# Nanobody design against yeast acyl-CoA-binding protein 2

The target is acyl-CoA-binding protein 2 from Saccharomyces.

Target sequence: MVSQLFEEKAKAVNELPTKPSTDELLELYGLYKQATVGDNDKEKPGIFNMKDRYKWEAWEDLKGKSQEDAEKEYIAYVDNLIAKYSS

Starting nanobody, numbered sequentially along the chain: EVQLVESGGGLVQPGGSLRLSCTTSTSLSRFGYMGWYRQAPGKQRELVASISRRRPPEYADSMKGRFTISRDNARNTVFLEMNNLTTEDTAVYYCNANRLTTDFTDYDYWGQGTQVTVSS

Predicted starting complex, target first:
């Protein structure tokens, strides 16, 4: 179960004045799923479903990371994005 | 908004080659992946090749070794080099791109298609 701070950071990233890059968004996606669900339990989507596949891969890359560690890394990553894009 | 414009299609003889281009109205860095699909008359649209920022290109099995997808970030363009074409490659070829948002919603963008005809 994720903390109130995690939920506040998730909301804050959606309110950024500048849109993060796709690479930054995929990192956030993976960390978000790892923190909220844990290890990826979905089958890898086929090549004819590439939109789901690249998100699946971002989550799969974090397999083995604890939910607590993923939460801490998510919060830190969001803090870095806020610092980068808050102008 | 985002536009994808294909070019380079046409009529070619069996064994020939074509290079398709897909130019986007925005930076390629906004997309999680881009790809080429094709649709022959009476058939379902099928993936030909895809390219992303994070992984090597992927190809449908029947295209492997004959087709090469590549990107030119400076020109906002993705290419499909098609070699050793056969009549079975006749189709409309579509460029596709996918964009991820901060709430993790996906938006798919499609071009209008470019016709490739392989015939004697």
């Amino acid at each position: 179960m994720v903390s109130q701070l995690f939920e506040e950071k998730a909301k804050a990233v959606n309110e950024l004045p500048t849109k993060p890059s796709t690479d930054e968004l995929l990192e956030l996606y993976g960390l978000y799923k790892q923190a909220t669900v844990g290890d990826n339990d979905k089958e890898k989507p086929g090549i004819f479903n590439m939109k789901d596949r690249y998100k699946w891969e971002a989550w799969e890359d974090l397999k083995g990371k604890s939910q607590e560690d993923a939460e801490k890394e998510y919060i830190a990553y969001v803090d870095n994005l806020i610092a980068k894009y808050s102008s | 908004e985002v536009q994808l414009v294909e070019s380079g299609g046409g009529l070619v003889q069996p064994g020939g080659s074509l290079r398709l281009s897909c130019t986007t109205s925005t930076s390629l860095s906004r997309f999680g992946y881009m790809g080429w699909y094709r649709q022959a008359p009476g058939k379902q649209r099928e993936l030909v090749a895809s390219i992303s920022r994070r992984r090597p290109p992927e190809y449908a099995d029947s295209m492997k070794g004959r087709f090469t997808i590549s990107r030119d970030n400076a020109r906002n363009t993705v290419f499909l080099e098609m070699n050793n074409l056969t009549t079975e490659d006749t189709a409309v070829y579509y460029c596709n791109a996918n964009r991820l948002t901060t709430d993790f919603t996906d938006y798919d963008y499609w071009g209008q298609g470019t016709q490739v005809t392989v015939s004697s």

Every structure and binding effect described here is predicted by computation, not measured.

## Contacts across the three CDRs

What does G32L/E58L, in the binder's CDR1 and CDR2, do to the starting reference? Result: predicted affinity is about the same. L32 settles against target T22, L26 and Y54, while L58 trades a salt bridge to target R53 for packing on R53 and M50. Binder N98 loses its hydrogen bond to target Y54, so gains and losses may cancel.

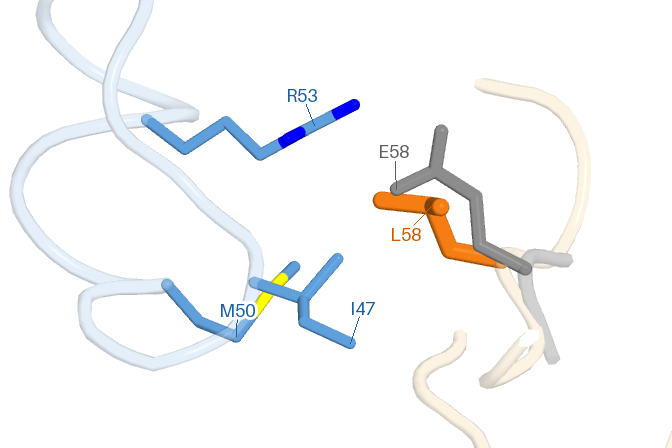
E58L near target I47, M50 and R53, with the old side chain gray, the new one orange and target residues blue. The close-ups each come from a single predicted structure, whose polar contacts are dashed; the description keeps to bonds found in a majority of the models.

How does N98I/T102P fare in CDR3? Result: it ranks level with the reference. I98 adds packing on target M50, and P102 still touches target L25, but the hydrogen bonds from these positions to target Y54 and N14 disappear.

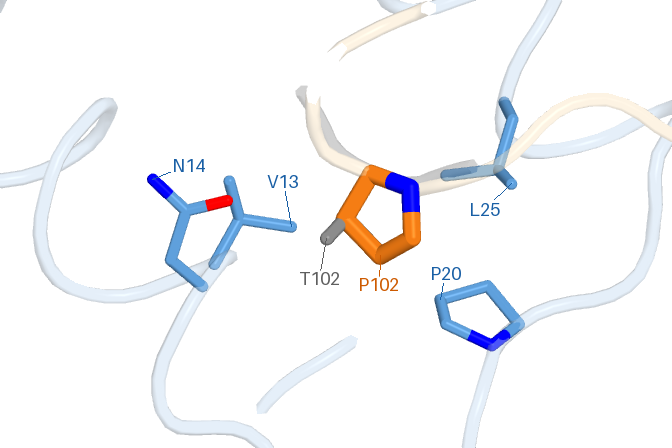
T102P beside target V13, N14, P20 and L25.

What about T102V alone? Result: the predicted effect is neutral, and the reference stays. Valine resembles threonine in shape and still packs against target N14 and L25, suggesting that the lost hydrogen bond to N14 matters little.

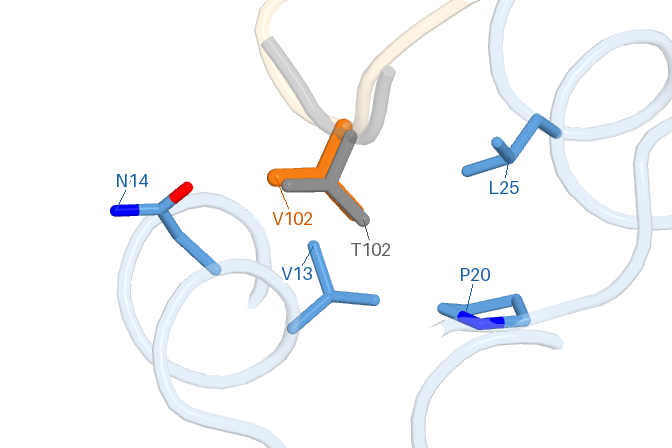
T102V beside target V13, N14, P20 and L25.

What happens with tyrosines in CDR1 and CDR3, G32Y/L100Y? Result: the variant ranks lower. Binder L100 normally rests against target L25, L26 and K55. Either ring might crowd the interface, but the variant cannot be placed reliably enough to tell.

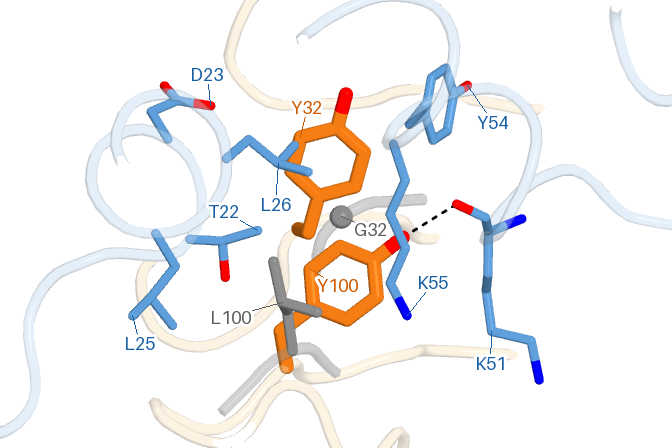
G32Y/L100Y among target T22, L25, L26, Y54 and K55.

And with two phenylalanines, E58F/L100F? Result: predicted affinity is lower, and the binding geometry is again uncertain. Both this variant and the previous one put a ring at binder position 100, hinting that leucine fits better there, though neither isolates that change.

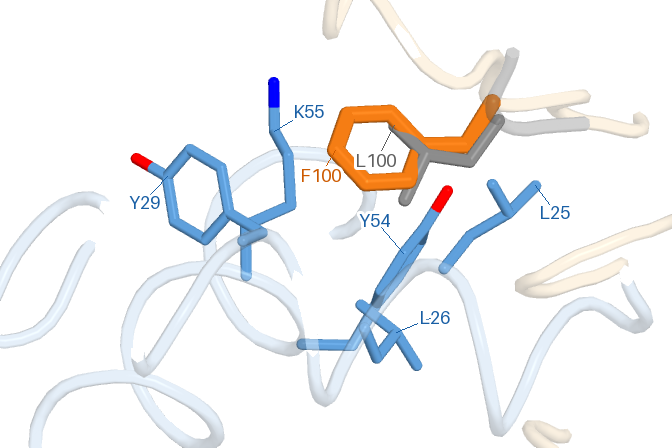
L100F among target L25, L26, Y29, Y54 and K55.

What does T102V/D106G do in CDR3? Result: it is expected to enhance affinity and becomes the reference. V102 now packs on target V13 and N14. Binder D106 had a salt bridge to target K55 and a hydrogen bond to Y54, but also lay near the like-charged D52; glycine makes no stable contact. Since T102V alone was neutral, removing the aspartate probably matters, perhaps by relieving repulsion or letting the loop relax.

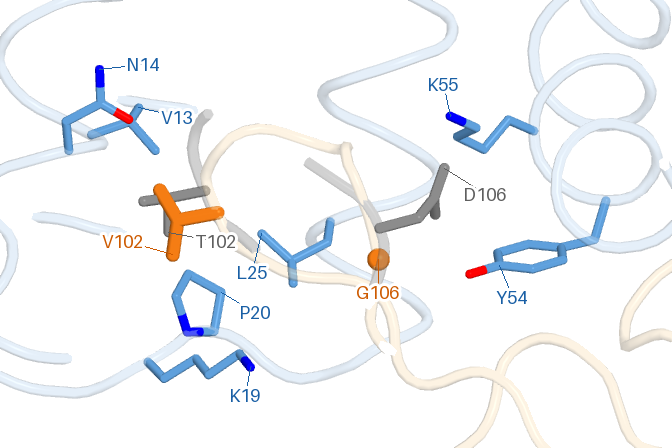
T102V/D106G with target V13, N14, L25, Y54 and K55.

How does S52H/L100V/F104W, spanning CDR2 and CDR3, compare? Result: it ranks far lower, with no dependable model of the complex. In the reference, binder S52 hydrogen-bonds to target E57, and L100 and F104 cover a hydrophobic patch including target L25, L26, L28 and Y29. Altered side-chain sizes may spoil that fit.

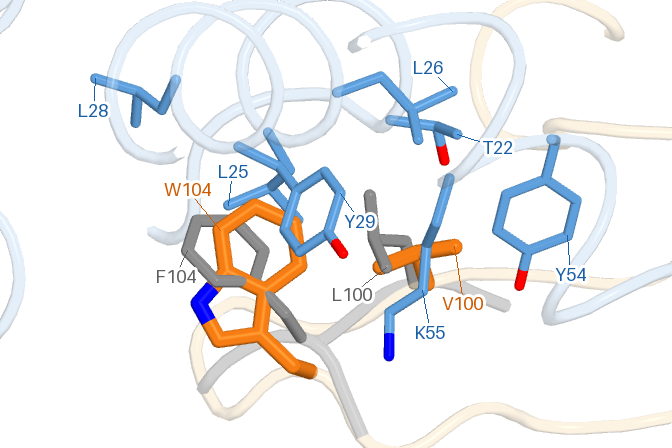
L100V/F104W among target L25, L26, L28 and Y29.

What follows from G32L/S52A/R99E, one change in each CDR? Result: the predicted effect is positive, and all three changes are kept. L32 packs against target T22, L26, K51 and Y54, where glycine hardly reached. A52 exchanges the hydrogen bond to target E57 for packing on Y54. E99 turns a like-charge approach to target K19 into a salt bridge. Each is plausible, but their contributions cannot be separated.

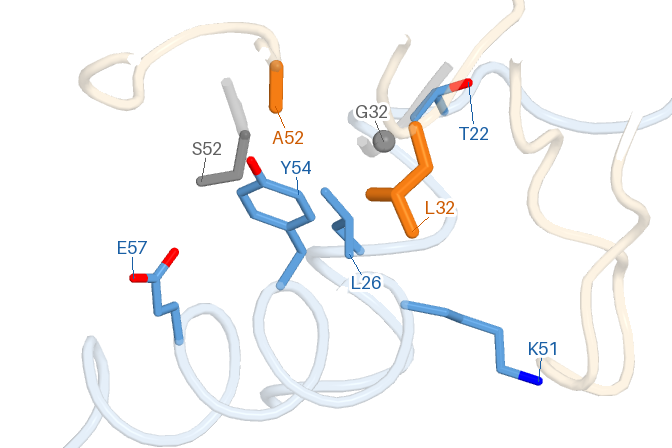
G32L/S52A with target T22, L26, K51, Y54 and E57.

## Around the target's M50, Y54 and E57

What is the effect of A52V/E58D in CDR2? Result: it is computed to be unfavorable. V52 still packs on target Y54, and D58 keeps the salt bridge to target R53, but binder R55 loses contact with Y54. Valine may be too bulky, although the contacts offer no clear explanation.

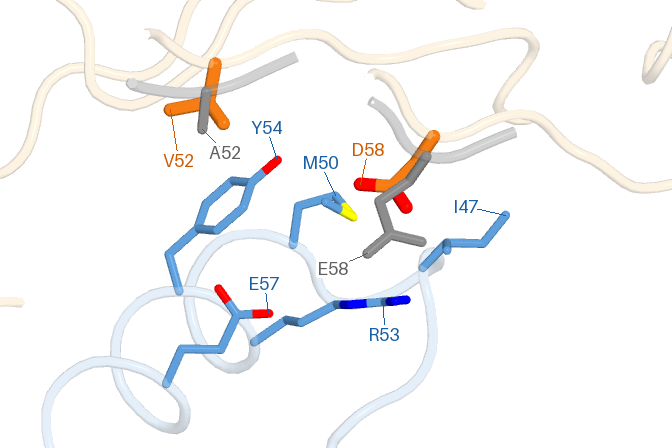
A52V/E58D near target I47, M50, R53, Y54 and E57.

Where does F31I/E58L/G106N, again touching every CDR, rank? Result: higher, making it the new reference. L58 packs on target M50 and R53, giving up a salt bridge but removing a negative charge near target E57. N106 packs on target K51 and hydrogen-bonds to K55 without aspartate's charge. I31, like phenylalanine, only grazes target T22. E58L brought no net gain alongside G32L earlier, so its share is uncertain.

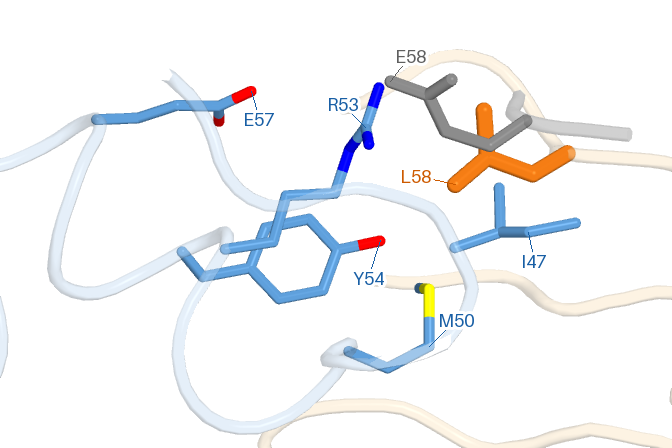
E58L near target I47, M50, R53, Y54 and E57.

What does the single CDR2 change R55H do? Result: predicted affinity is higher, and H55 is carried forward. Arginine packed on target Y54 and formed a salt bridge with E57; histidine packs on both and hydrogen-bonds to E57. Binder L47, S50 and L58 also gain contacts with target F48, M50 and I47, respectively. The compact ring may let this face sit more snugly.

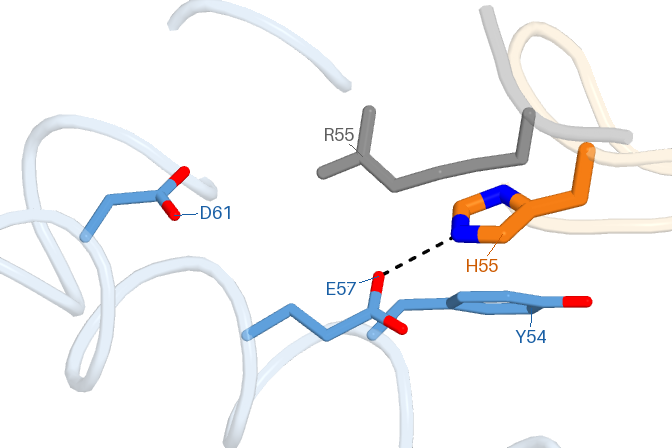
R55H beside target Y54, E57 and D61.

## Around the target's K19, T22 and D23

How does S29H/R30N/T105G, in CDR1 and CDR3, perform? Result: predicted affinity is essentially unchanged. The hydrogen bonds to target T22 survive, as suits contacts made through the backbone. N30 sheds both the repulsion and the packing that arginine had with target K19. Binder position 105 has no lasting contact either way.

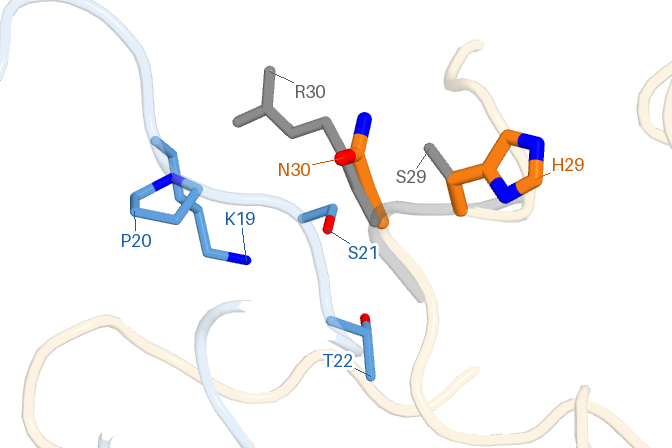
S29H/R30N beside target K19, P20, S21 and T22.

What if the combination is S29H/R30N/D103S instead? Result: it ranks alongside the reference, which stays. The bonds to target T22 persist, and binder position 103 only brushes target N14 with either residue. These side chains appear to have some freedom.

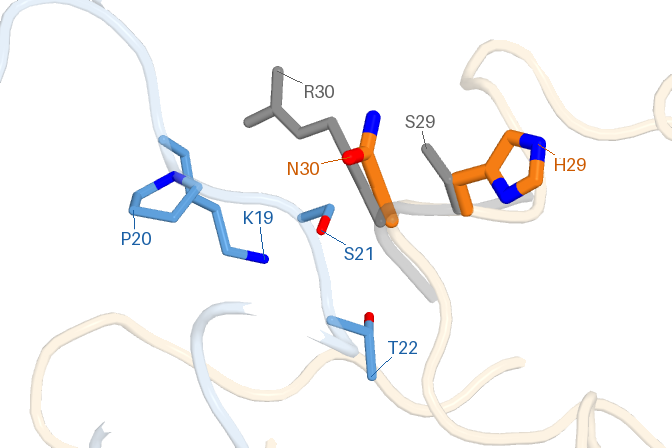
S29H/R30N with target K19, P20, S21 and T22.

What comes of R54V/Y59W/V102L in CDR2 and CDR3? Result: the predicted effect is negative. V54 loses arginine's salt bridge to target D23, W59 scarcely meets the target, and L102 adds target P20 to its contacts. The lost charge pair is a possible cause, though the larger side chains could also contribute.

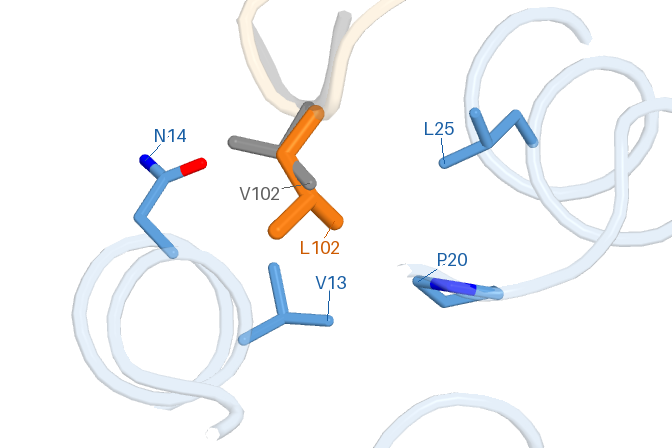
V102L among target V13, N14, P20 and L25.

How much does R53S in the binder's CDR2 matter? Result: the predicted effect is negligible, and the change is not kept. Serine gives up the salt bridge to target D23. Binder R54 also pairs with D23, which may make this bridge dispensable.

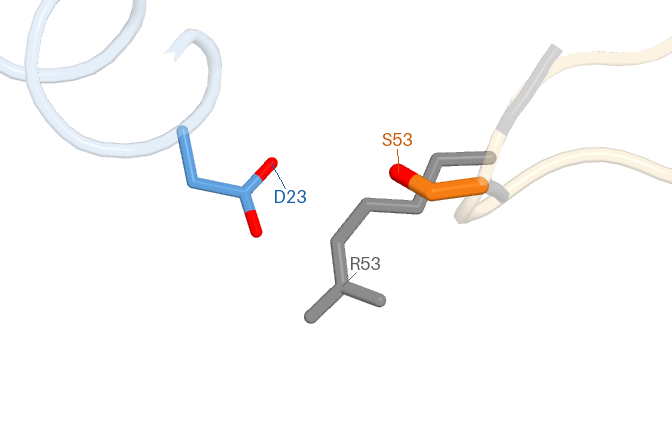
Binder R53S beside target D23.

## CDR3 and its neighboring loops

What does R53Y/T101I/N106D do across CDR2 and CDR3? Result: it is expected to reduce affinity sharply. Y53 packs on target D23 without a salt bridge, and I101 reaches target K19. D106 pairs with target K51 but loses asparagine's hydrogen bond to K55. Binder L100 and F104 lose packing on target K55 and Y32, respectively, suggesting a displaced CDR3.

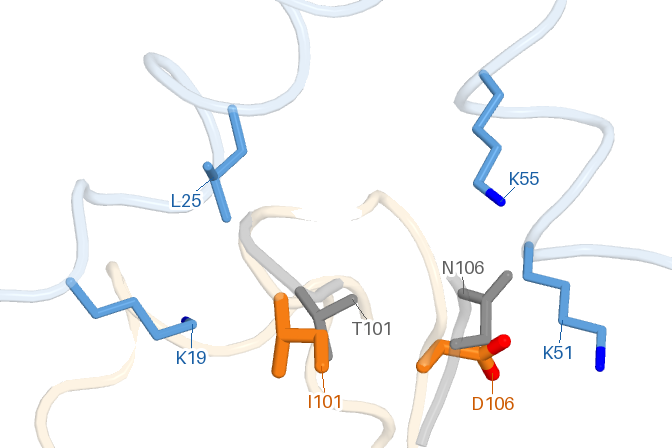
T101I/N106D with target K19, L25, K51 and K55.

How does S29L/L32H/F104R fare in CDR1 and CDR3? Result: predicted affinity is much lower, and no trustworthy binding arrangement emerges. In the reference, binder F104 lies against target L28, Y29 and Y32, where a charge would probably be costly. Histidine may also be a poor substitute for binder L32 against target L26 and Y54.

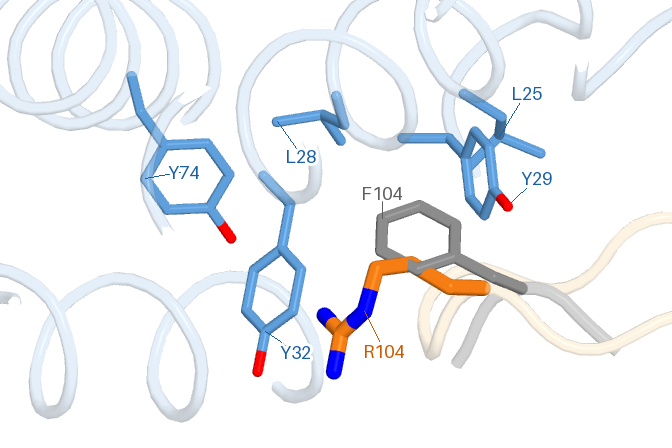
F104R among target L25, L28, Y29, Y32 and Y74.

What about R53Y/N98H/T101M in CDR2 and CDR3? Result: it ranks far below the reference. Y53 again replaces the salt bridge to target D23 with packing, M101 reaches target K19, and H98 remains marginal to target K51. Binder L100 again loses target K55. Since serine at binder position 53 was tolerated, bulk at 53 or 101 is a likelier culprit than the missing bridge, but the two remain confounded.

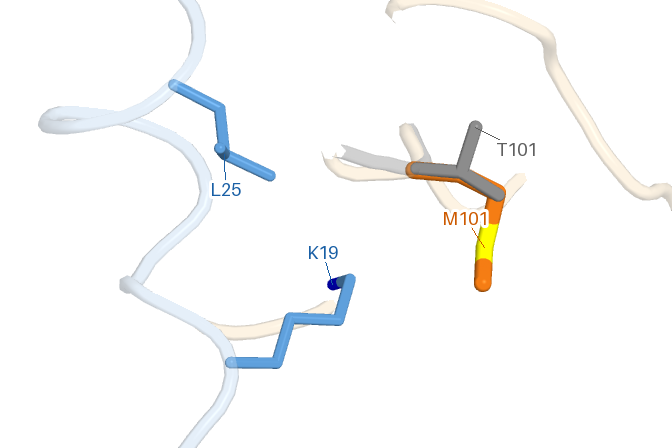
T101M beside target K19 and L25.

## The interface as a whole

The best design is the reference established by R55H. It carries F31I/G32L/S52A/R55H/E58L/R99E/T102V/D106N and ranks far higher than the start in predicted affinity, with a confidently modelled interface.

Final sequence: EVQLVESGGGLVQPGGSLRLSCTTSTSLSRILYMGWYRQAPGKQRELVASIARRHPPLYADSMKGRFTISRDNARNTVFLEMNNLTTEDTAVYYCNANELTVDFTNYDYWGQGTQVTVSS

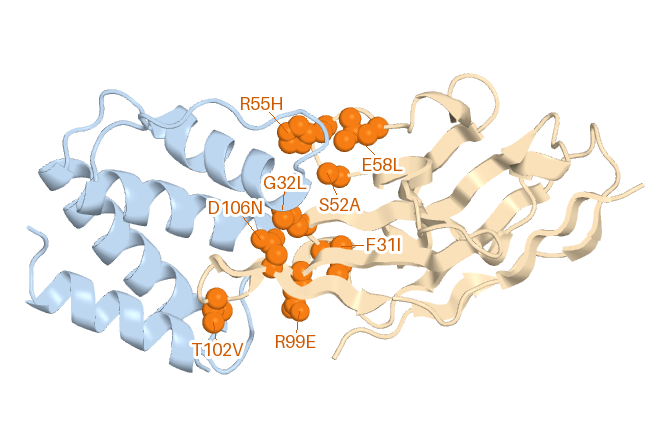
The final complex, with the target pale blue, the binder pale orange and side chains that differ from the start as orange spheres.

The predictions favor hydrophobic side chains of the right size on the target's helices: binder L100 against target L25 and L26, F104 against L28, Y29 and Y32, and L32 against T22, L26 and Y54. Binder Y33, a small A52 and L58 cover the target surface from I47 to Y54.

Around that core, they favor binder H55 at target E57, E99 opposite target K19, a neutral N106 near target K51 and K55, and R54 paired with target D23. CDR1 holds target T22 through backbone bonds, leaving latitude at binder positions 29 and 30. Of the retained changes, only R55H shows a predicted gain on its own.

The predictions argue against replacing binder L100 or F104, and against rings at 32, larger residues at 52, bulk at 53 together with 101, and aspartate at 106, although these warnings all come from combined changes. Above all, they suggest that a salt bridge is not automatically an asset on this target, where a well-fitting neutral side chain can rank as high or higher.